A nanobody against a STAS domain-containing protein

The target is a STAS domain-containing protein from Alphaproteobacteria: MIMPKVQIHVDKEHTVHIDIAGPLNHTTWAAIRRECHELDDLRVVRVNLAGVQSIDSAGIGVLLMIRECAEKKNGRVMITGAMKNPNVNQIVKLAHLDKIFTIE

The starting binder is a nanobody of 117 residues: EVQLVESGGGLVQTGGSLRLSCTASGSISSFDRLGWYRQVPGTQYELVAGIFDFGFTRYEDSVKGRFTISRDNAKNTLYLQMNSLKPEDTGMYYCAGLILRTVKISWGQGTQVTVSS

Folding the sequences together gives this model.
């Protein structure tokens, strides 16, 4: 059984870093949803996918929920680590995720 | 395995409407995302409209407000309603189904849309 691993920290510039490892699917979002609700400042959110091993459609939905959460608090989301991770980059290209998300 | 067949293309005047249909030989619910691609002469393929299995839709900027993607799982059919057509919309339109697990796109054969001035 492979469980998603989510680590969230806020740096001194007040950027929220969400690091996801393992599968990005429906099981990933429970901890992220809680943090979206509880954090006061979501003005800049960086979602790092460098450790992601797989993505399904529910996982794309989780990324959309993170974006909605940040935008409701006048924030923005940037996807990082995707282009250097072959498991993710092929999905970015195939699903045209750069048309949906800001990806660096 | 799953074959996609488009229909509903044709010749229409500027400002007109067309509704494209895409019927699958198997279940369209097996796809993570369904979409319509087009190739306008002299250009690369572009995803015009997509719909994920959880309902999220995405449109290319040039067609927002004019095109609507939808699906009817009971009829095993994906649709593209195209309104306020422009000559720039002329091209070959393809139905496509994406399976993320296998990193695969299934393509239809295409249907021609021609918009006259």
């Amino acid at each position: 059984m492979i469980m998603p691993k989510v680590q969230i920290h806020v740096d001194k510039e007040h950027t929220v870093h969400i690091d996801i490892a393992g599968p990005l699917n429906h099981t990933t979002w429970a901890a992220i949803r809680r943090e979206c609700h509880e954090l006061d400042d979501l003005r800049v959110v960086r979602v790092n996918l460098a450790g992601v091993q797989s993505i399904d459609s529910a996982g794309i939905g989780v990324l959309l929920m993170i974006r909605e959460c940040a935008e409701k608090k006048n924030g923005r989301v940037m996807i990082t680590g995707a282009m250097k991770n072959p498991n993710v980059n092929q999905i970015v290209k195939l699903a045209h995720l750069d048309k949906i998300f800001t990806i660096e | 395995e799953v074959q996609l067949v488009e229909s509903g293309g044709g010749l229409v005047q500027t400002g007109g409407s067309l509704r494209l249909s895409c019927t699958a030989s198997g279940s369209i619910s097996s796809f993570d995302r369904l979409g319509w691609y087009r190739q306008v002469p002299g250009t690369q393929y572009e995803l015009v409209a997509g719909i994920f299995d959880f309902g999220f839709t995405r449109y290319e900027d040039s067609v927002k407000g004019r095109f609507t993607i939808s699906r009817d799982n009971a009829k095993n059919t994906l649709y593209l309603q195209m309104n306020s057509l422009k000559p720039e919309d002329t091209g070959m339109y393809y139905c496509a189904g994406l399976i993320l697990r296998t990193v695969k796109i299934s393509w239809g054969q295409g249907t021609q849309v021609t918009v006259s001035s």

The site is mostly helical. On the target, Ser57, Ile60, Gly61 and Leu64 form one stretch, and Gln90, Ile91, Leu94 and Ala95 another, followed by the loop residue His96 and then Lys99 and Ile100. The nanobody meets this largely nonpolar surface with all three CDRs and with framework residues Tyr37 and Leu47. Numbering is sequential along each chain and follows no antibody scheme.

All structures and outcomes here are model predictions, not experimental results. Each trial edits the baseline, meaning the best design so far, and is compared with it.

1. According to the structural model, Phe54Thr sharply decreases binding. In the baseline, this CDR2 ring lies against the target's Ser57, Ile60, Gly61 and Leu64. Glycine leaves an open patch on a helix that a flat ring can cover, and threonine is probably too short and polar to do so. The variant cannot be placed with confidence, and the starting design remains the baseline.

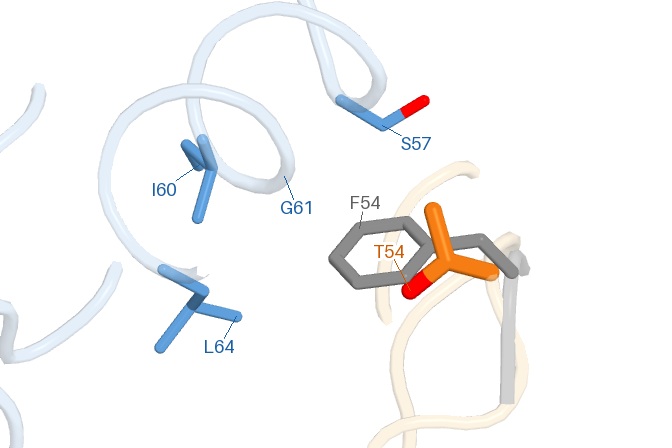
Phe54Thr on the baseline pose near target Ser57, Ile60, Gly61 and Leu64, with the old side chain gray, the new one orange and target residues blue. Here and below, any dashes link polar atoms that lie close in one sampled model; the discussion ignores those that don't recur across predictions.

2. The predicted effect of Arg33Asn on binding is strongly negative. Arg33, in CDR1, rests against the target's Ala95 and hydrogen bonds to its backbone. Asparagine can also donate hydrogen bonds, but it may lack the reach and the packing surface needed here. No reliable pose emerges, and Arg33 stays.

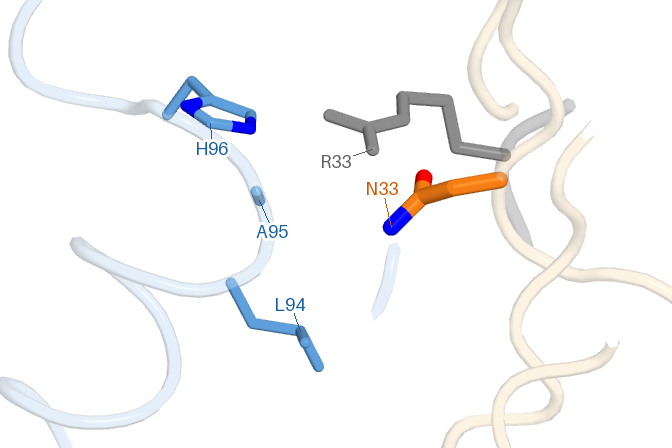
Arg33Asn on the baseline pose, with target Leu94, Ala95 and His96.

3. For Phe56Ile, predicted affinity is severely compromised. This CDR2 phenylalanine spans the target's Leu64 and Ile100, and without it the model finds no convincing complex. Isoleucine is also hydrophobic, so the likely problem is shape: a shorter, branched side chain may not bridge the two. The edit is dropped.

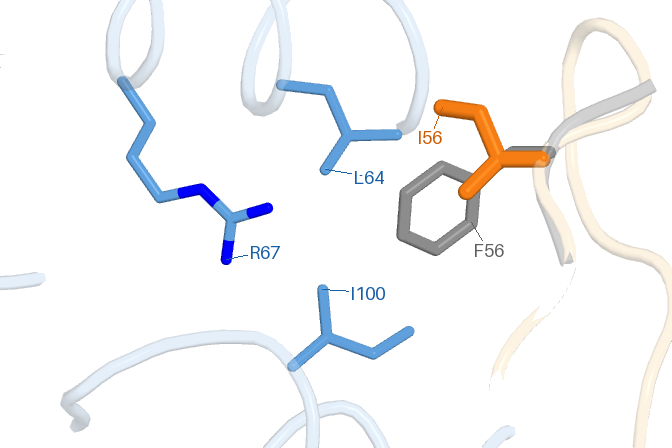
Phe56Ile on the baseline pose, with target Leu64, Arg67 and Ile100.

4. Binding after Arg58Ile is predicted to be stronger. In CDR2, Arg58 lies along the target's Lys99 and Ile100 and hydrogen bonds to the Lys99 backbone, whereas isoleucine keeps only the Ile100 contact. Elsewhere, the binder's Arg33 gains a hydrogen bond to the target's Leu94 backbone, and its Tyr37 loses the one to target His96. Plausibly, a nonpolar neighbor suits Ile100, and removing a positive charge beside Lys99 helps. This variant becomes the baseline.

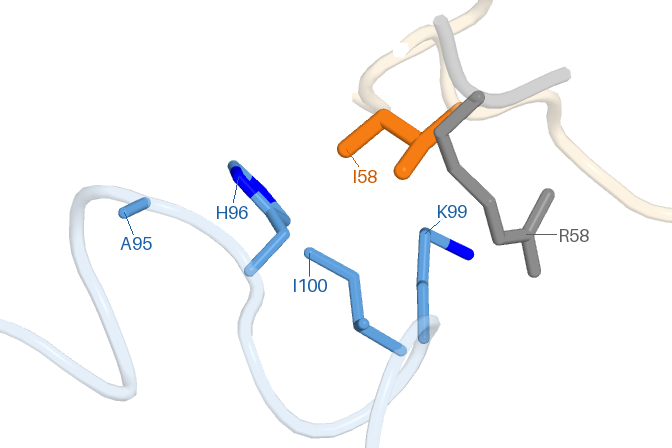
Arg58Ile, with target Ala95, His96, Lys99 and Ile100.

5. The variant with Phe54Lys and Phe56Ile shows greatly reduced binding in the model. It removes both rings that meet the target's Leu64, introduces a charge at a mostly nonpolar patch, and has no dependable pose. Phe56Ile was already damaging alone, so the lysine's share is unknown. Neither edit is kept.

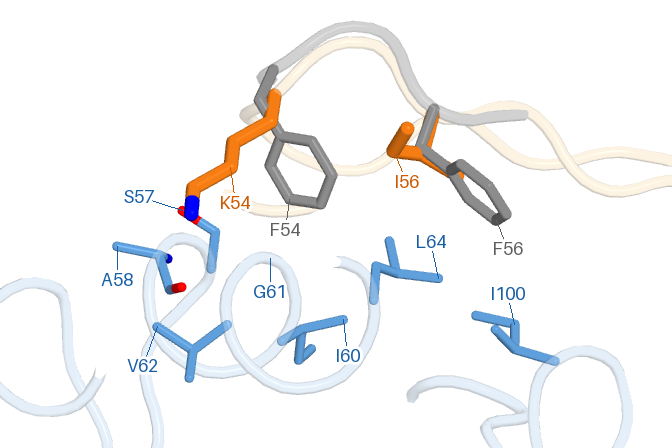
Phe54Lys and Phe56Ile on the baseline pose, with target Ser57, Ile60, Gly61, Leu64 and Ile100.

6. What Arg33Leu and Leu100His produce is much weaker predicted binding. In the baseline, Arg33 hydrogen bonds to the target's His96 and to the backbone of Leu94 and Ala95, which a leucine side chain cannot do. The binder's Leu100, in CDR3, sits against target Asp56, Ser57 and Ile91, where a more polar ring may fit poorly. The pose becomes uncertain, either edit could be responsible, and both are discarded.

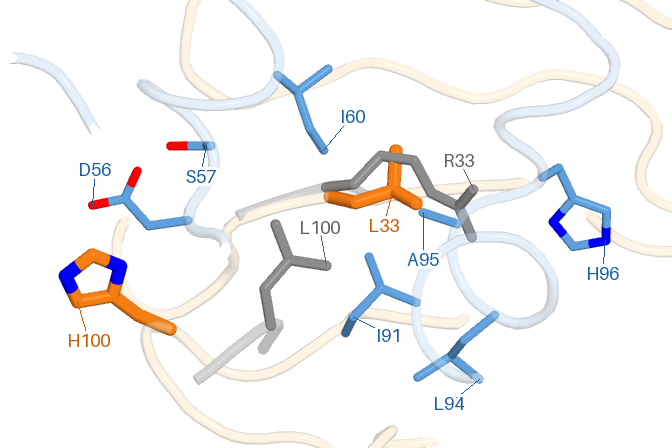
Arg33Leu and Leu100His on the baseline pose, with target Asp56, Ser57, Ile91, Leu94, Ala95 and His96.

7. According to the model, Phe54Leu greatly decreases binding. Leucine only grazes the target's Ser57, Ala58 and Gly61, and no longer reaches Ile60 or Leu64. Taken with the threonine result, this suggests that hydrophobicity is not enough and that the length and flat face of the ring matter. Phe54 stays.

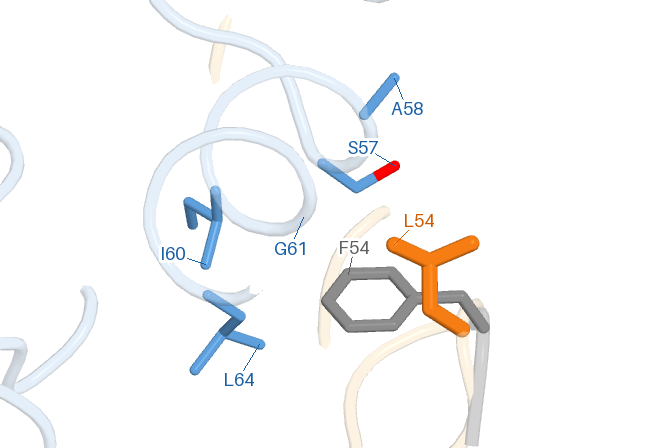
Phe54Leu, with target Ser57, Ala58, Ile60, Gly61 and Leu64.

8. The computed effect of Asp32Gly with Leu100Lys is strongly negative. Both original side chains touch the target's Ser57. Glycine removes one contact and may loosen CDR1, while lysine brings a charge close to the target's Ile91. One might expect nearby target Asp56 to welcome it, but no trustworthy pose forms. The two effects cannot be separated, and the baseline stands.

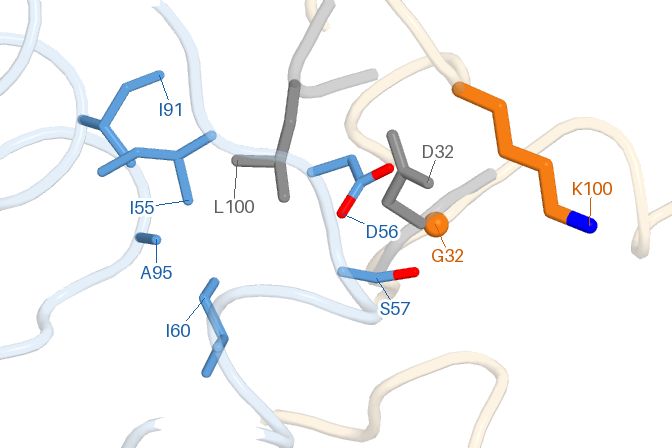
Asp32Gly and Leu100Lys on the baseline pose, with target Asp56, Ser57, Ile60 and Ile91.

9. With Ile58Val and Val103Ile, predicted affinity is essentially unaltered. Val58 still meets the target's Ile100 and adds Lys99, while Ile103, in CDR3, covers target Gln90, Ile91 and Leu94 just as valine does. The binder's Asp32 also gains a hydrogen bond to target Ser57. These conservative swaps seem to preserve the nonpolar packing, but bring no clear gain and are not carried forward.

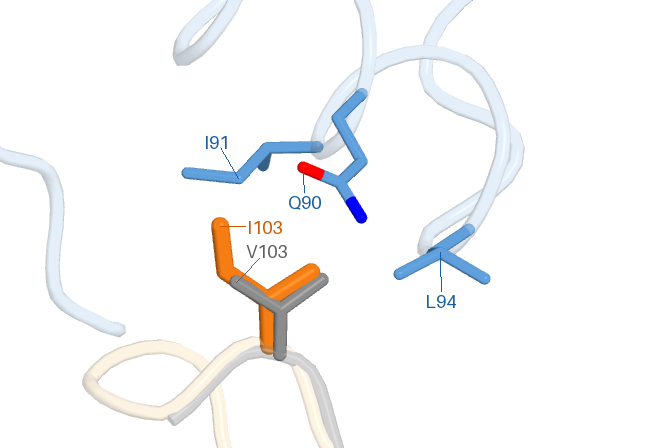
Val103Ile, with target Gln90, Ile91 and Leu94.

10. Binding after Asp32Tyr is predicted to be far weaker. The small aspartate sits against the target's Ser57, and with tyrosine there the model cannot settle on a pose. A bulky ring may crowd this spot, or the aspartate may help shape the loop, which would also fit the glycine variant. Asp32 is retained.

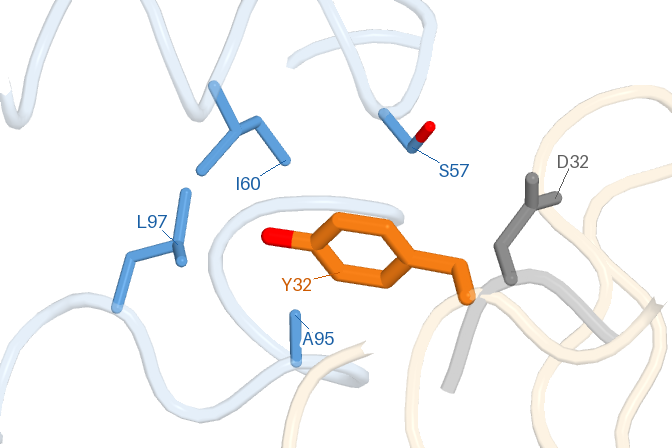
Asp32Tyr, with target Ser57, Ile60, Ala95 and Leu97.

11. The variant with Val103Leu and Ile105Met shows improved binding in the model. Leu103 meets the same target residues as valine, Gln90, Ile91 and Leu94, perhaps more snugly. Met105 just brushes Leu94, whereas Ile105 has by now no consistent target contact. Elsewhere, the binder's Tyr37 recovers its hydrogen bond to target His96, and its Phe52 picks up target Ala95 as Arg33 stops packing there. Neither edit can be credited alone, and both enter the baseline.

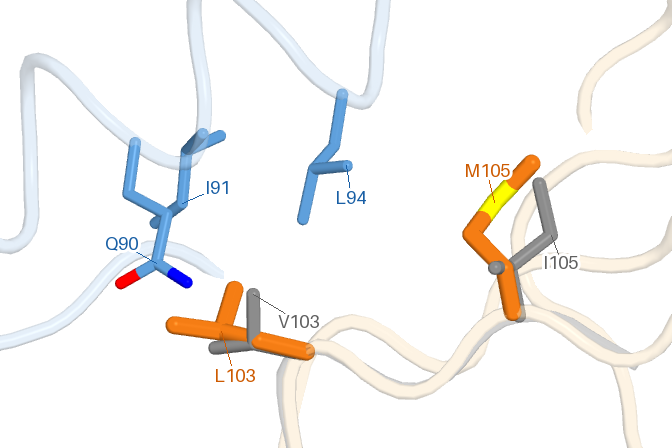
Val103Leu and Ile105Met, with target Gln90, Ile91 and Leu94.

12. What Phe54Ser and Leu100Lys produce is much weaker predicted binding. Serine gives up the ring over the target's Gly61, and lysine replaces the leucine against the target's Ile91. The model offers no credible pose, consistent with the earlier losses involving these positions, though it cannot apportion the damage. Both edits are dropped.

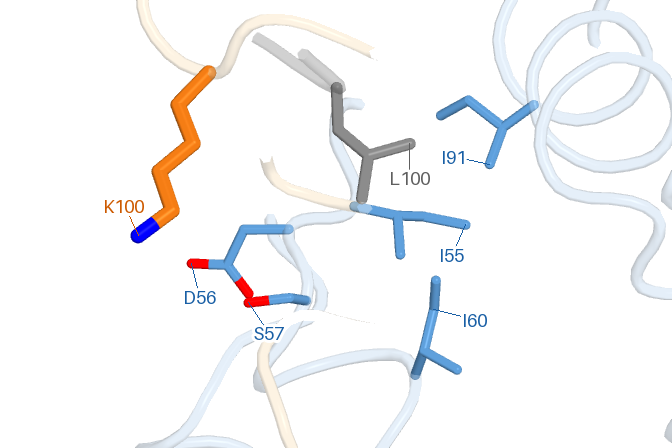
Leu100Lys on the baseline pose, with target Ile55, Asp56, Ser57, Ile60 and Ile91.

13. According to the model, Arg33Phe increases binding. The arginine's hydrogen bond to the target's Leu94 backbone gives way to a ring packed against target His96. The binder's Ile58 now also touches His96, and its Leu47 reaches target Lys99. So a hydrogen bond from position 33 is dispensable. My inference is that the position needs a large side chain with a flat end, which arginine and phenylalanine offer and which asparagine and leucine match less well. Phe33 joins the baseline.

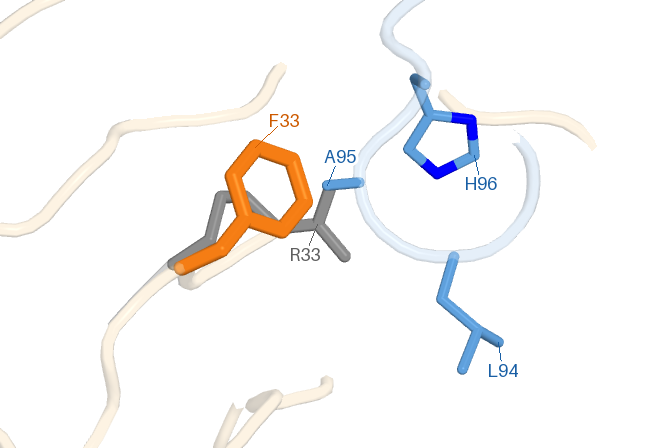
Arg33Phe, with target Leu94, Ala95 and His96.

14. The predicted effect of Phe52Val is strongly negative. This CDR2 ring contacts the target's Ile60, Ala95 and Ile100, whereas valine retains only Ile60, and the binder shifts. Its Phe33 moves onto target Ile60 and Ala95, apparently filling the vacancy. The target's His96 loses its packing with binder Phe33 and Leu47 and its hydrogen bond with Tyr37. A new bond from the binder's Asp32 backbone to target Ser57 does not compensate, and Phe52 stays.

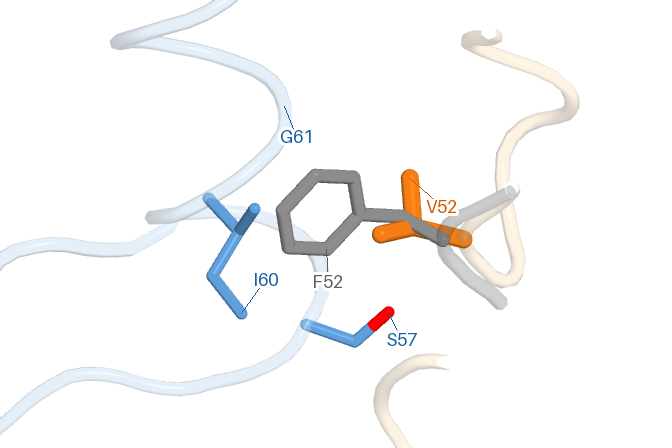
Phe52Val, with the previous binder laid onto the new pose beside target Ser57, Ile60 and Gly61.

15. For Leu98Asp, predicted affinity is severely compromised. Leu98, in CDR3, rests on the target's Leu94 and Ala95. Aspartate has a similar outline, but would probably bury a charge against side chains that cannot pair with it. No well-defined complex results, and the edit is set aside.

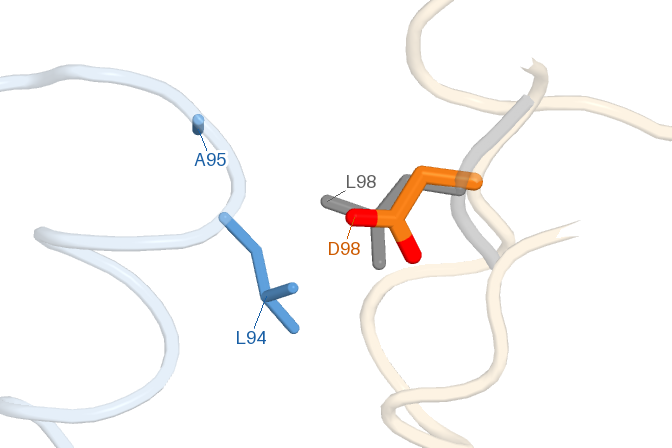
Leu98Asp, with target Leu94 and Ala95.

16. Binding after Asp53Glu and Leu103Asp is predicted to be weaker. Glu53, in CDR2, preserves the aspartate's hydrogen bond to the target's Ser57. Asp103 keeps only target Gln90, losing Ile91 and Leu94. That lost nonpolar packing is the likelier cause, although neither edit is tested alone. The baseline is unchanged.

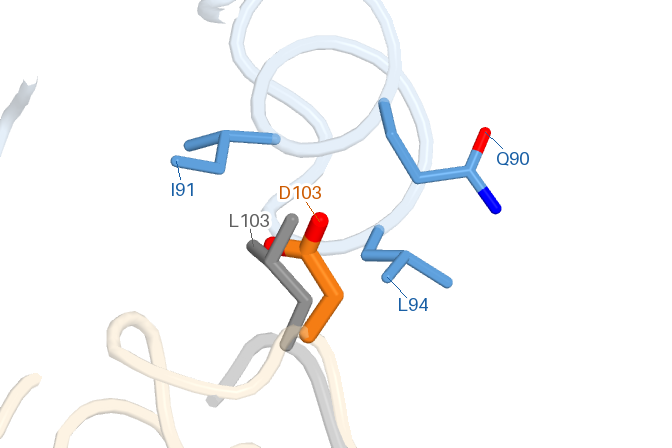
Leu103Asp, with target Gln90, Ile91 and Leu94.

17. The Ile58Thr variant shows greatly reduced binding in the model. Threonine still touches the target's Ile100 but not His96. The binder's Phe33 and Tyr37 also leave His96, turning to target Ala95 and the Leu94 backbone, respectively. Similarly sized valine was tolerated in an earlier paired edit, so I suspect that the hydroxyl unsettles the packing around the histidine. Ile58 stays.

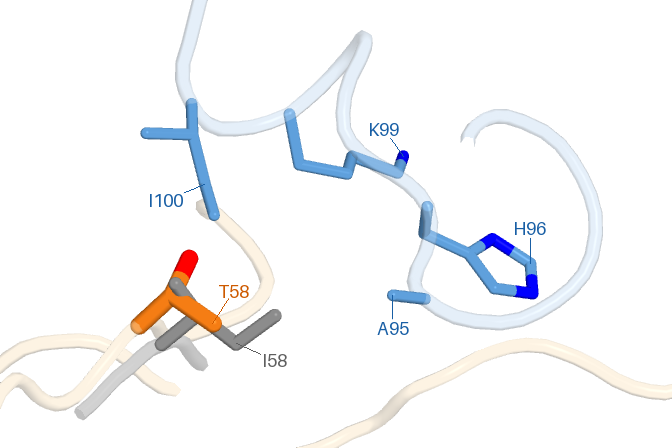
Ile58Thr, with target Ala95, His96, Lys99 and Ile100.

18. What Phe52Trp and Ile58Trp produce is roughly unaltered predicted binding. Trp52 keeps the target's Ile60 and Ala95, and trades Ile100 for Ser57. Trp58 gives up target His96, but packs against Lys99 and Ile100 and hydrogen bonds to the Lys99 backbone. There seems to be room for larger rings, though a gain at one position could mask a loss at the other. The pair is not adopted.

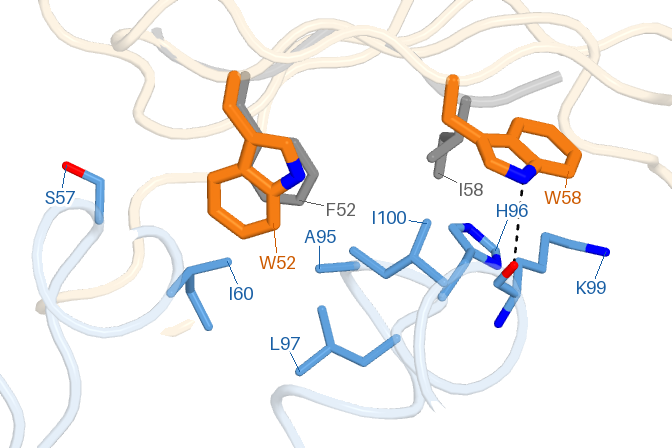
Phe52Trp and Ile58Trp, with target Ser57, Ile60, Ala95, His96, Lys99 and Ile100.

The best design overall comes from trial 13 and carries Arg33Phe, Arg58Ile, Val103Leu and Ile105Met. It is predicted to bind far better than the starting nanobody, with a confidently modelled interface.

Its sequence is: EVQLVESGGGLVQTGGSLRLSCTASGSISSFDFLGWYRQVPGTQYELVAGIFDFGFTIYEDSVKGRFTISRDNAKNTLYLQMNSLKPEDTGMYYCAGLILRTLKMSWGQGTQVTVSS

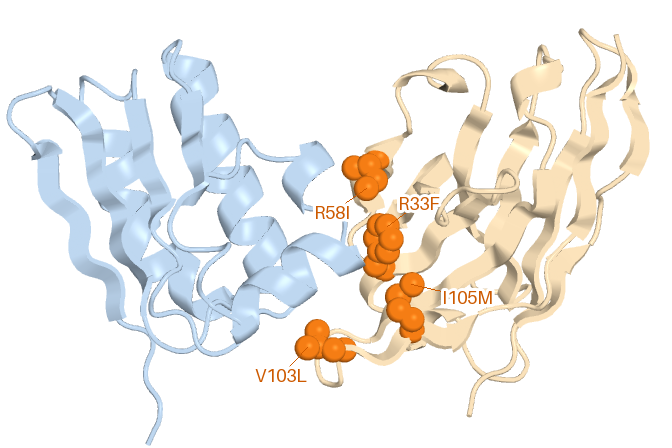
The whole final complex, with the target pale blue, the binder pale orange and side chains that differ from the start as orange spheres.

For this target, the predictions favor an aromatic CDR2, with binder Phe54 over the target's Gly61, Phe56 across Leu64 and Ile100, and Phe52 among Ile60, Ala95 and Ile100. Around the target's His96, they favor binder Phe33, the hydrogen bond from Tyr37, packing from Leu47, and a nonpolar residue such as isoleucine at 58. In CDR3, they favor leucines at 98, 100 and 103 to cover the target's Ile91, Leu94 and Ala95, though the evidence for 100 and 103 comes only from paired edits. Binder Asp32 and an acidic residue at 53 suit the target's Ser57.

The predictions argue against shrinking the CDR2 rings, even to other hydrophobic residues, and against charging the CDR3 contact positions. They also disfavor asparagine at binder position 33, threonine at 58 and tyrosine at 32. Close nonpolar fit appears to count for more here than side-chain hydrogen bonds to the target's backbone.